Engineer: What surface does this minibinder cover on its target, bacterial 2-methylisocitrate lyase?

Analyst: A stretch of loops and strands bordered by helices, with nonpolar side chains in the middle and charged ones around them. The binder lays its first helix across it. The structures and outcomes here all come from prediction, with no binding measured.

Engineer: The target sequence is: MKDSDETILAPGAPNALTARIAQDAGFSTVYASGAGIANWALGVPDLGLASMSDVVGEVARICAAVDIPVIADADTGYGNALNVFRCVREFERAGVAAIQLEDQVHPKRCGHFDGKSVIDASEMVAKIKAATDARQDPDLVLIARTDARAVYDLETAIERAQLYREAGADVIFLEAPRTVDELAEVAKAVDGPLVANIVEGGKTPAVSRAELTKMGYALVLYANLGPRAAMMAMKKAFAHLKTHGDSEEILNDIVTMPERNRLTGMDFWKGLEASYAG

The starting binder, our initial reference, is: MRRRRLPYDSSFTRAEATLWLRSALMAALANQFEENGRPEEAVRAAQRTYRALAAELRRRRERRRR

Predicted complex (target, then binder):
Amino acid sequence: MKDSDETILAPGAPNALTARIAQDAGFSTVYASGAGIANWALGVPDLGLASMSDVVGEVARICAAVDIPVIADADTGYGNALNVFRCVREFERAGVAAIQLEDQVHPKRCGHFDGKSVIDASEMVAKIKAATDARQDPDLVLIARTDARAVYDLETAIERAQLYREAGADVIFLEAPRTVDELAEVAKAVDGPLVANIVEGGKTPAVSRAELTKMGYALVLYANLGPRAAMMAMKKAFAHLKTHGDSEEILNDIVTMPERNRLTGMDFWKGLEASYAG
Amino acid sequence: MRRRRLPYDSSFTRAEATLWLRSALMAALANQFEENGRPEEAVRAAQRTYRALAAELRRRRERRRR
């Protein structure tokens, strides 16, 4: 019970295989990020280029592959409050335990402007109400993300976070705090549960799980760690193959065939096949 | 307490996974309230966690009956 209040680590999984690896490593939940799915399913950046169908399809495959809860990033909800209502129904059908909605303008804008755009707070409140109305399981977790810190300031983002909590959001995700002190300020001002997000090499402050636990954060996302580690491993393996014309000296850098078979459930499928042989 | 599971042979339903996640988040909320000096709110968050866990344990027992 004492460990039940530690900040939950949620690694990112852009596909079913990554989700199974996270479950095998002992994580209690996985995060299906919009960026991860855009990168891995479509090969594109996170600019609102993936349709709801693209994202839901991959999320369904992830949910089917694991028995731990899946937290799914549904971006802006793909339109207005009516689109959000439909979006929540579709993601719930896919098997998610939690769905995240954000107050950015759809479609998302690249950060080469001085700031992102966010919708009016009243429009986000309408989306949150539509989301709560749409879920059929009342325990389905609704995460409201605000991007207002980057667009305005911390005080405005805190006010939005409080408003979204009052509107029915179960969990608050205030994106892009600049410092550890801002993380602490949010935790004092906004009733959680709260989400923190770590982006390696990005603008997020350096903060440990232990520090986040002391502040009272419920969940910390490492959406990029696994996928970017895999990208690096693939880049190295492919460079070696291109340079040397074989794989002989890198065999210890790749998963063995027995381990791949274990991770993908070979014994289960072989056993099931045998049970129909007759 | 050992669970022997294959990827397609889970002992949890989606509703159970959802309830587990919600309960874990409420436990963390209780900690947040404690750290902020709000003990009555921490107690209420802990009570919601307890009710969710008790309901889940009862559902697991009901599914295991013959």
């Amino acid at each position: 019970m004492k460990d039940s209040d530690e900040t939950i680590l949620a690694p990112g999984a852009p596909n079913a295989l990554t989700a199974r690896i996270a479950q095998d490593a002992g994580f209690s939940t996985v995060y299906a990020s919009g960026a991860g799915i855009a990168n891995w399913a479509l090969g594109v950046p996170d600019l609102g280029l993936a349709s709801m169908s693209d994202v839901v399809g991959e999320v369904a495959r992830i949910c089917a592959a694991v028995d731990i809860p899946v937290i799914a990033d549904a971006d802006t909800g793909y339109g207005n409050a009516l689109n959000v209502f439909r979006c929540v129904r579709e993601f719930e059908r896919a098997g998610v335990a939690a769905i995240q909605l954000e107050d950015q303008v759809h479609p998302k804008r690249c950060g080469h402007f001085d700031g992102k755009s966010v919708i009016d707070a009243s429009e986000m409140v309408a989306k949150i109400k539509a989301a709560t109305d749409a879920r059929q399981d009342p325990d389905l977790v609704l995460i409201a993300r605000t991007d207002a810190r980057a667009v305005y300031d911390l005080e405005t983002a805190i006010e939005r976070a409080q408003l979204y909590r009052e509107a029915g959001a179960d969990v608050i995700f205030l994106e892009a705090p600049r410092t550890v002190d801002e993380l602490a300020e949010v935790a004092k001002a906004v009733d959680g549960p709260l989400v923190a997000n770590i982006v390696e090499g990005g603008k997020t402050p350096a903060v440990s799980r232990a520090e986040l636990t002391k502040m009272g954060y419920a969940l910390v996302l490492y959406a990029n760690l696994g996928p970017r580690a895999a990208m690096m491993a693939m880049k190295k393996a492919f460079a070696h193959l291109k340079t040397h014309g074989d794989s002989e000296e890198i065999l210890n850098d790749i998963v063995t065939m027995p381990e791949r078979n274990r991770l993908t459930g070979m014994d289960f499928w072989k056993g099931l096949e045998a049970s129909y042989a007759g | 307490m050992r669970r022997r599971r294959l990827p397609y042979d889970s002992s949890f339903t989606r509703a159970e996974a959802t309830l587990w996640l919600r309960s874990a988040l409420m436990a963390a909320l209780a900690n947040q309230f404690e750290e902020n000096g709000r003990p009555e709110e921490a107690v209420r968050a802990a009570q919601r966690t307890y009710r969710a866990l008790a309901a889940e344990l009862r559902r697991r027992r009901e599914r295991r009956r013959r």

What does R14→Y, early in the first helix, do in round one?

Analyst: Predicted binding is greatly reduced. Binder R14 hydrogen-bonds to the backbone of target C63 and rests against C63 and G95. With tyrosine, the model cannot place the binder reliably. A rigid ring probably cannot reproduce arginine's flexible reach to that backbone.

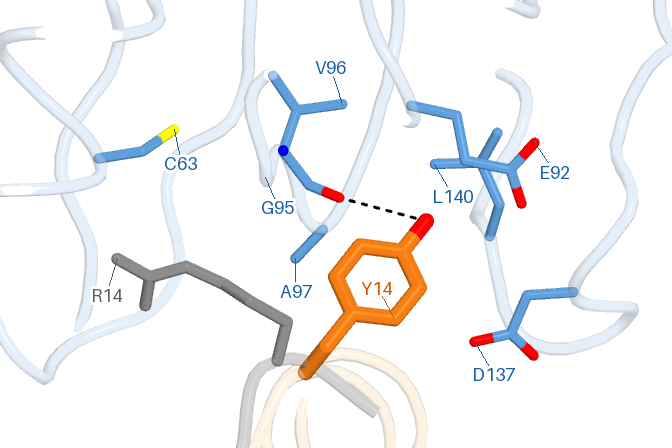
R14→Y near target C63 and G95, with the old side chain gray, the new one orange and target residues blue. Dashes in these pictures mark polar contacts in a single prediction; the discussion ignores those that don't recur across predictions.

Engineer: Round two combines R5→E + L19→M + E35→R.

Analyst: Predicted binding is essentially unchanged. Binder R5, in the opening loop, gives up its salt bridge to target D67, and L19's faint contact with target D139 fades. Position 35 lies against target K214 with either charge, while binder N36 loses touch with target K188. These contacts seem dispensable, though effects could cancel. The reference stays.

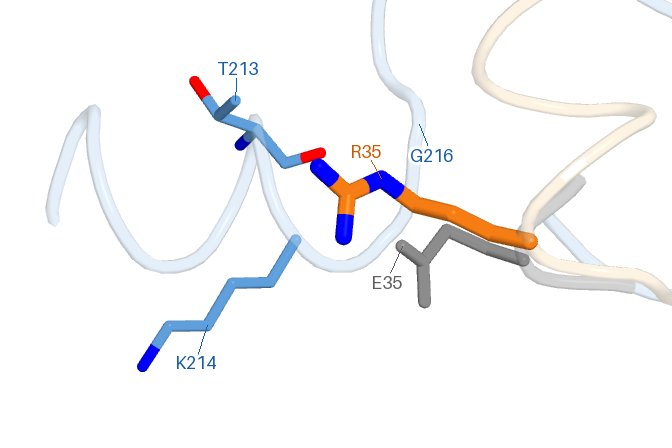
E35→R beside target T213, K214 and G216.

Engineer: What about L21→V, midway along the first helix?

Analyst: It comes out far behind in the prediction. The leucine nestles among target P69, I71 and A97, whereas the valine design has no dependable bound position. Valine is shorter and less suited to helices, so it may leave this nonpolar patch underfilled.

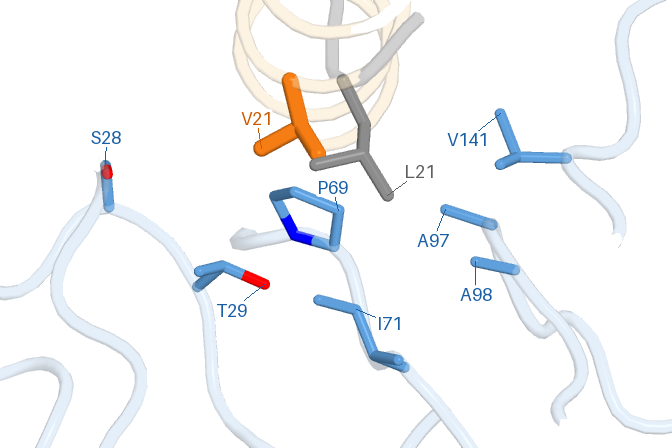
L21→V with target P69, I71 and A97.

Engineer: Next is N31→S + E35→S + N36→D, toward that helix's end.

Analyst: This is a much poorer predicted binder, with no trustworthy placement. In the reference, binder N31 touches target D5 and hydrogen-bonds to the T213 backbone, E35 meets target K214, and N36 bonds to the backbone of target A187. Serine may fall short, and aspartate cannot donate asparagine's hydrogen bond, but the three effects are inseparable.

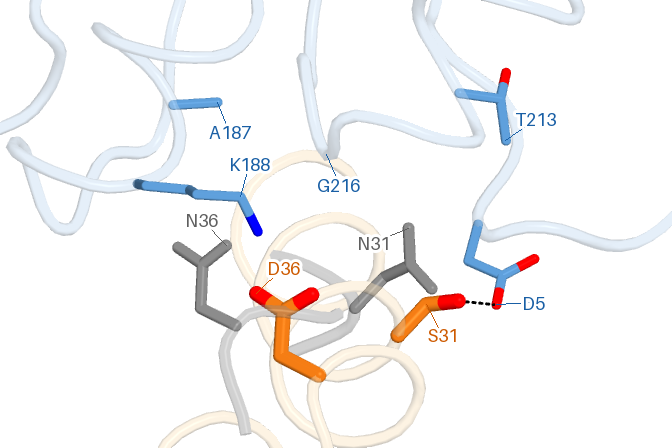
N31→S and N36→D near target D5, A187, K188 and T213.

Engineer: And T18→S + E35→R + N36→E?

Analyst: Predicted binding drops sharply, and the model finds no convincing complex. Binder T18 normally sits against target A97 and D139, and serine lacks its methyl group. Glutamate at 36 also removes the donor to target A187. Since E35→R was tolerated in round two, those two are likelier causes, though neither is isolated.

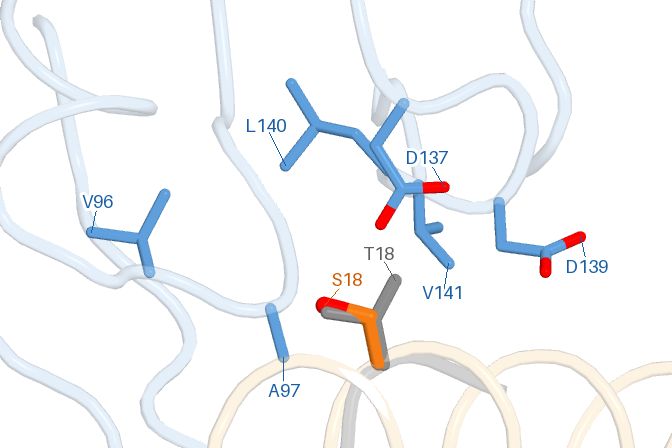
T18→S beside target A97 and D139.

Engineer: Round six is L19→F + A28→L + R38→K.

Analyst: The design is predicted to bind far more weakly, and its placement becomes uncertain. Binder A28 fits against target A218, where leucine could be too bulky. R38, in the loop between the helices, pairs with target D191, and lysine keeps the charge but changes the geometry. L19 only grazes target D139. No single mutation can take the blame.

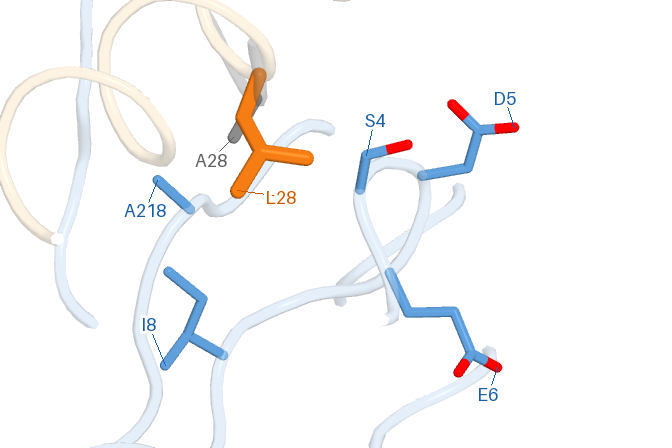
A28→L near target I8 and A218.

Engineer: How does Y8→F fare, in the opening loop?

Analyst: It finishes about level in the prediction. The tyrosine lies against target W269, while phenylalanine just brushes target D67, and binder Q32 loses contact with target L194. Neither the hydroxyl nor the W269 contact appears essential here. The reference keeps tyrosine.

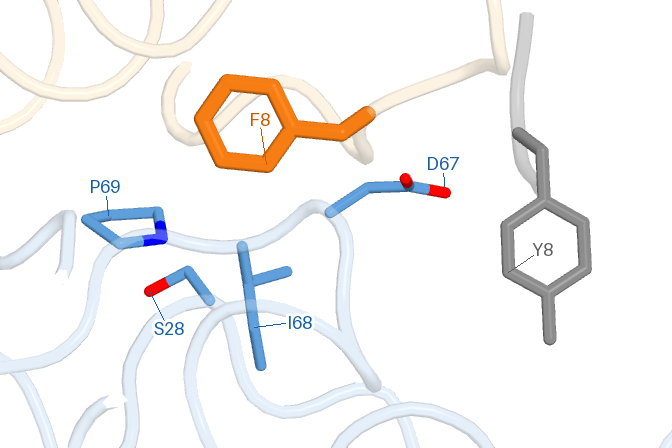
Y8→F near target S28, D67, I68 and P69, with the old binder laid onto the new pose.

Engineer: What happens with L25→W, in the first helix?

Analyst: Predicted binding is severely reduced. Leucine sits against target V141 and P193, but with tryptophan no reliable arrangement emerges. Both are hydrophobic, so the likely problem is fit, with the large ring holding the helix off the surface.

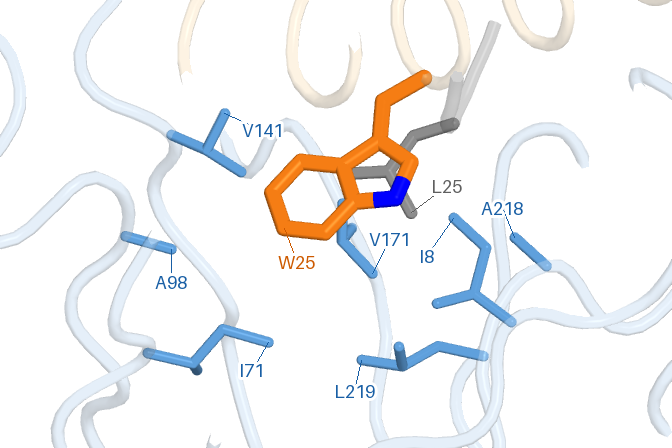
L25→W among target I71, V141, V171 and L219.

Engineer: Round nine returns to the opening loop with L6→Y.

Analyst: Predicted binding hardly moves. Leucine touches target F268, and tyrosine extends this to R20, T264, G265 and W269. Binder D9 also reaches F268, while binder L29 loses target P193. A longer list of contacts need not mean a better design, and this one is not kept.

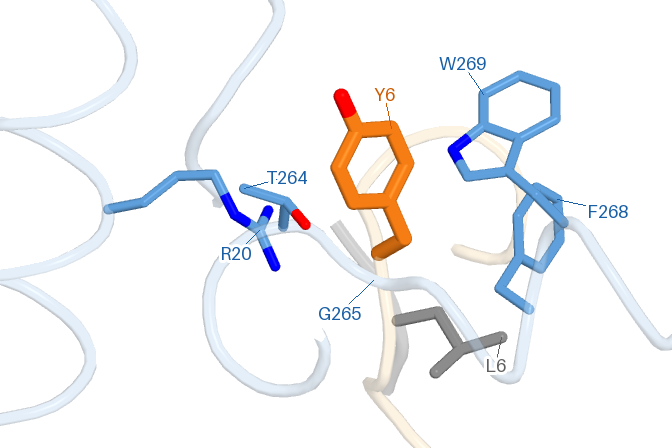
L6→Y with target R20, T264, G265, F268 and W269.

Engineer: And N36→K alone?

Analyst: It is neither ahead nor behind in the prediction. Lysine retains the backbone bond to target A187, adds one to K188 and forms a salt bridge with D191. Binder N31 trades its bond to target T213 for one to D5, and binder Q32 and E35 lose target L194 and K214, respectively. The gains and losses may offset each other. The reference stands.

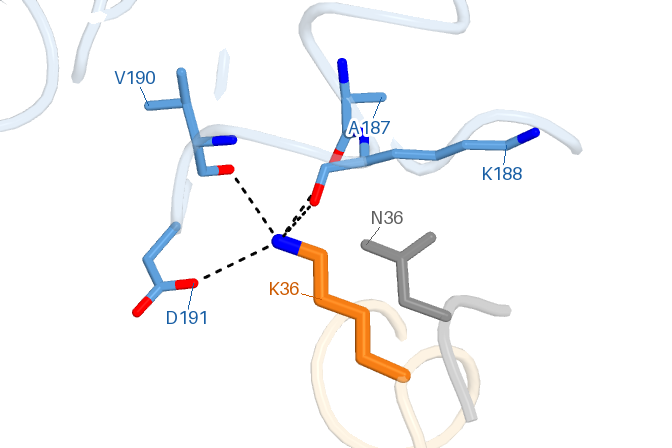
N36→K beside target A187, K188 and D191.

Engineer: What does L6→M do?

Analyst: Predicted binding stays much the same. Methionine touches target F268 just as leucine does. Together with the tyrosine result, this suggests a permissive position, at least for sizeable, largely nonpolar side chains. Leucine remains.

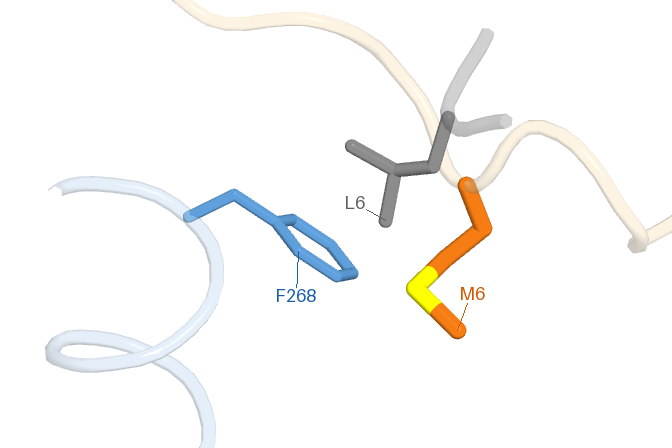
L6→M beside target F268, with the old binder laid onto the new pose.

Engineer: Round twelve is W20→H, in the first helix.

Analyst: The design is predicted to bind more weakly. Tryptophan spans target S28 and P69, while histidine reaches only P69, and binder Q32 again loses target L194. The smaller, more polar ring probably covers this patch less well, so tryptophan stays.

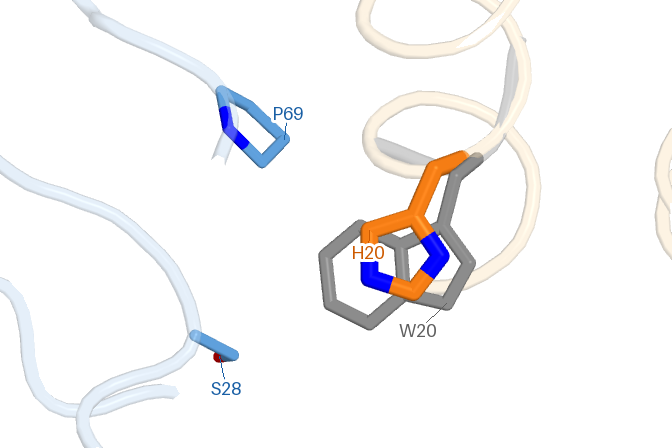
W20→H with target S28 and P69.

Engineer: How about A15→H + L25→V + N36→E?

Analyst: That falls far behind in the prediction, with no credible docking. Binder A15 only skims target D137, and histidine adds bulk there. Valine may underfill leucine's place against target V141 and P193, and glutamate cannot donate to the A187 backbone. Each design so far with an acid at 36 fares badly, but always alongside other mutations.

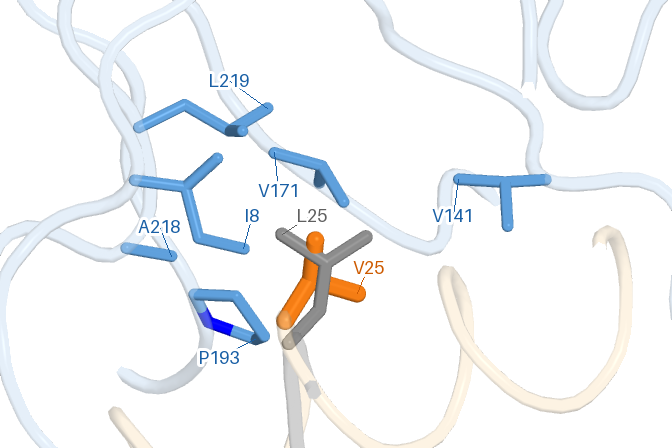
L25→V near target V141, V171 and P193.

Engineer: Round fourteen is A17→S, also in the first helix.

Analyst: Predicted binding is greatly improved, and this becomes the reference. Serine keeps alanine's contact with target P69 and adds a hydrogen bond to the D67 backbone. The binder also shifts: its R2 and R4 reach target D5 and S4, respectively, while its L6 leaves target F268. Binder R22 loses its salt bridge to target D139, and N31 its bond to target T213. A small hydroxyl plausibly suits this close approach to backbone, though the shift may contribute too.

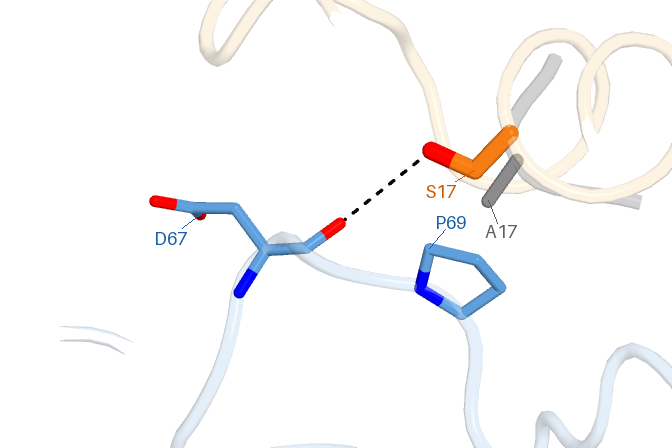
A17→S beside target D67 and P69.

Engineer: On that reference, what does L29→Q + Q32→R + N36→Q do?

Analyst: It is a better predicted binder, and all three mutations carry forward. Q29 keeps leucine's contacts with target G192 and P193 and adds a hydrogen bond to the D191 backbone. R32 preserves glutamine's backbone bonds to target A187, V190 and G192 and adds D191. Q36 still bonds to A187. Binder R38 gains a bond to the target K188 backbone, while R4 and E35 lose their contacts with target S4 and K214. Long hydrogen-bond donors seem to suit this exposed backbone, but the credit belongs to the set.

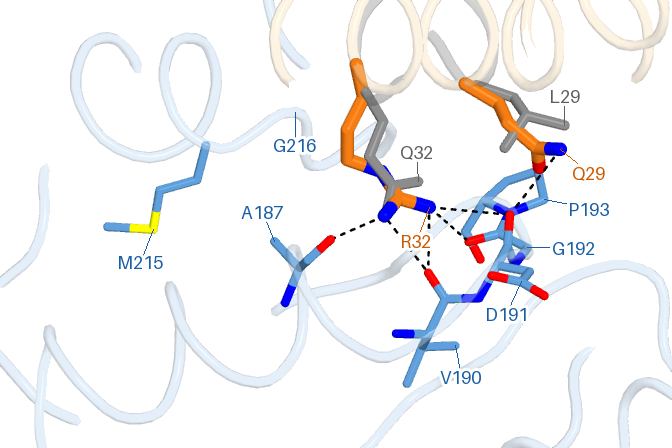
Q32→R and L29→Q near target A187, V190, D191, G192 and P193.

Engineer: Which design is best overall?

Analyst: The one carrying A17→S + L29→Q + Q32→R + N36→Q. It comes out far ahead of the start in the prediction, with a confidently modelled interface. Its sequence is: MRRRRLPYDSSFTRAESTLWLRSALMAAQANRFEEQGRPEEAVRAAQRTYRALAAELRRRRERRRR

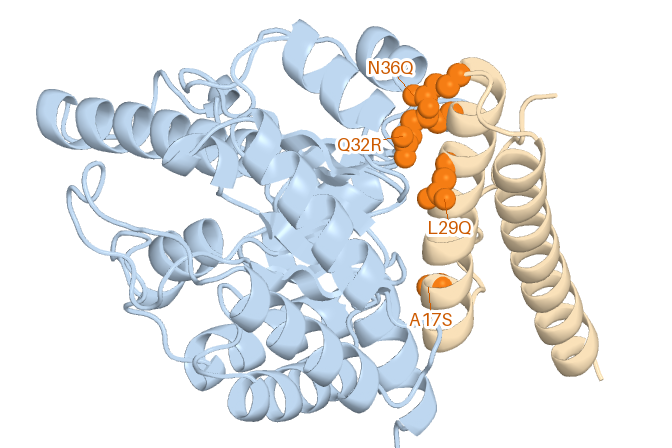
The whole final complex, with the target pale blue, the binder pale orange and side chains that differ from the start as orange spheres.

Engineer: So what does this target want from a binder?

Analyst: The predictions favor a helix with a closely fitted nonpolar center: W20 over target S28 and P69, L21 against P69, I71 and A97, and L25 against V141 and P193. Shrinking 20 or 21, or enlarging 25 to tryptophan, reduces predicted binding.

Near the helix's start, they favor arginine over tyrosine at 14 and serine over alanine at 17. The serine's bond to target D67 is absent from the final model, where binder Y8 bonds to that backbone, so that bond may not be the whole explanation. Binder R22 pairs with target D170 and bonds to nearby backbone, although it is never varied.

At the far end, they favor donors such as Q29, R32, Q36 and R38 facing the target backbone from A187 to G192, with R38 also pairing with D191. Acids at 36, bulk at 28 and trimming T18 are worth avoiding, on the weaker evidence of combined mutations. Extra contacts from position 6 bring no predicted benefit.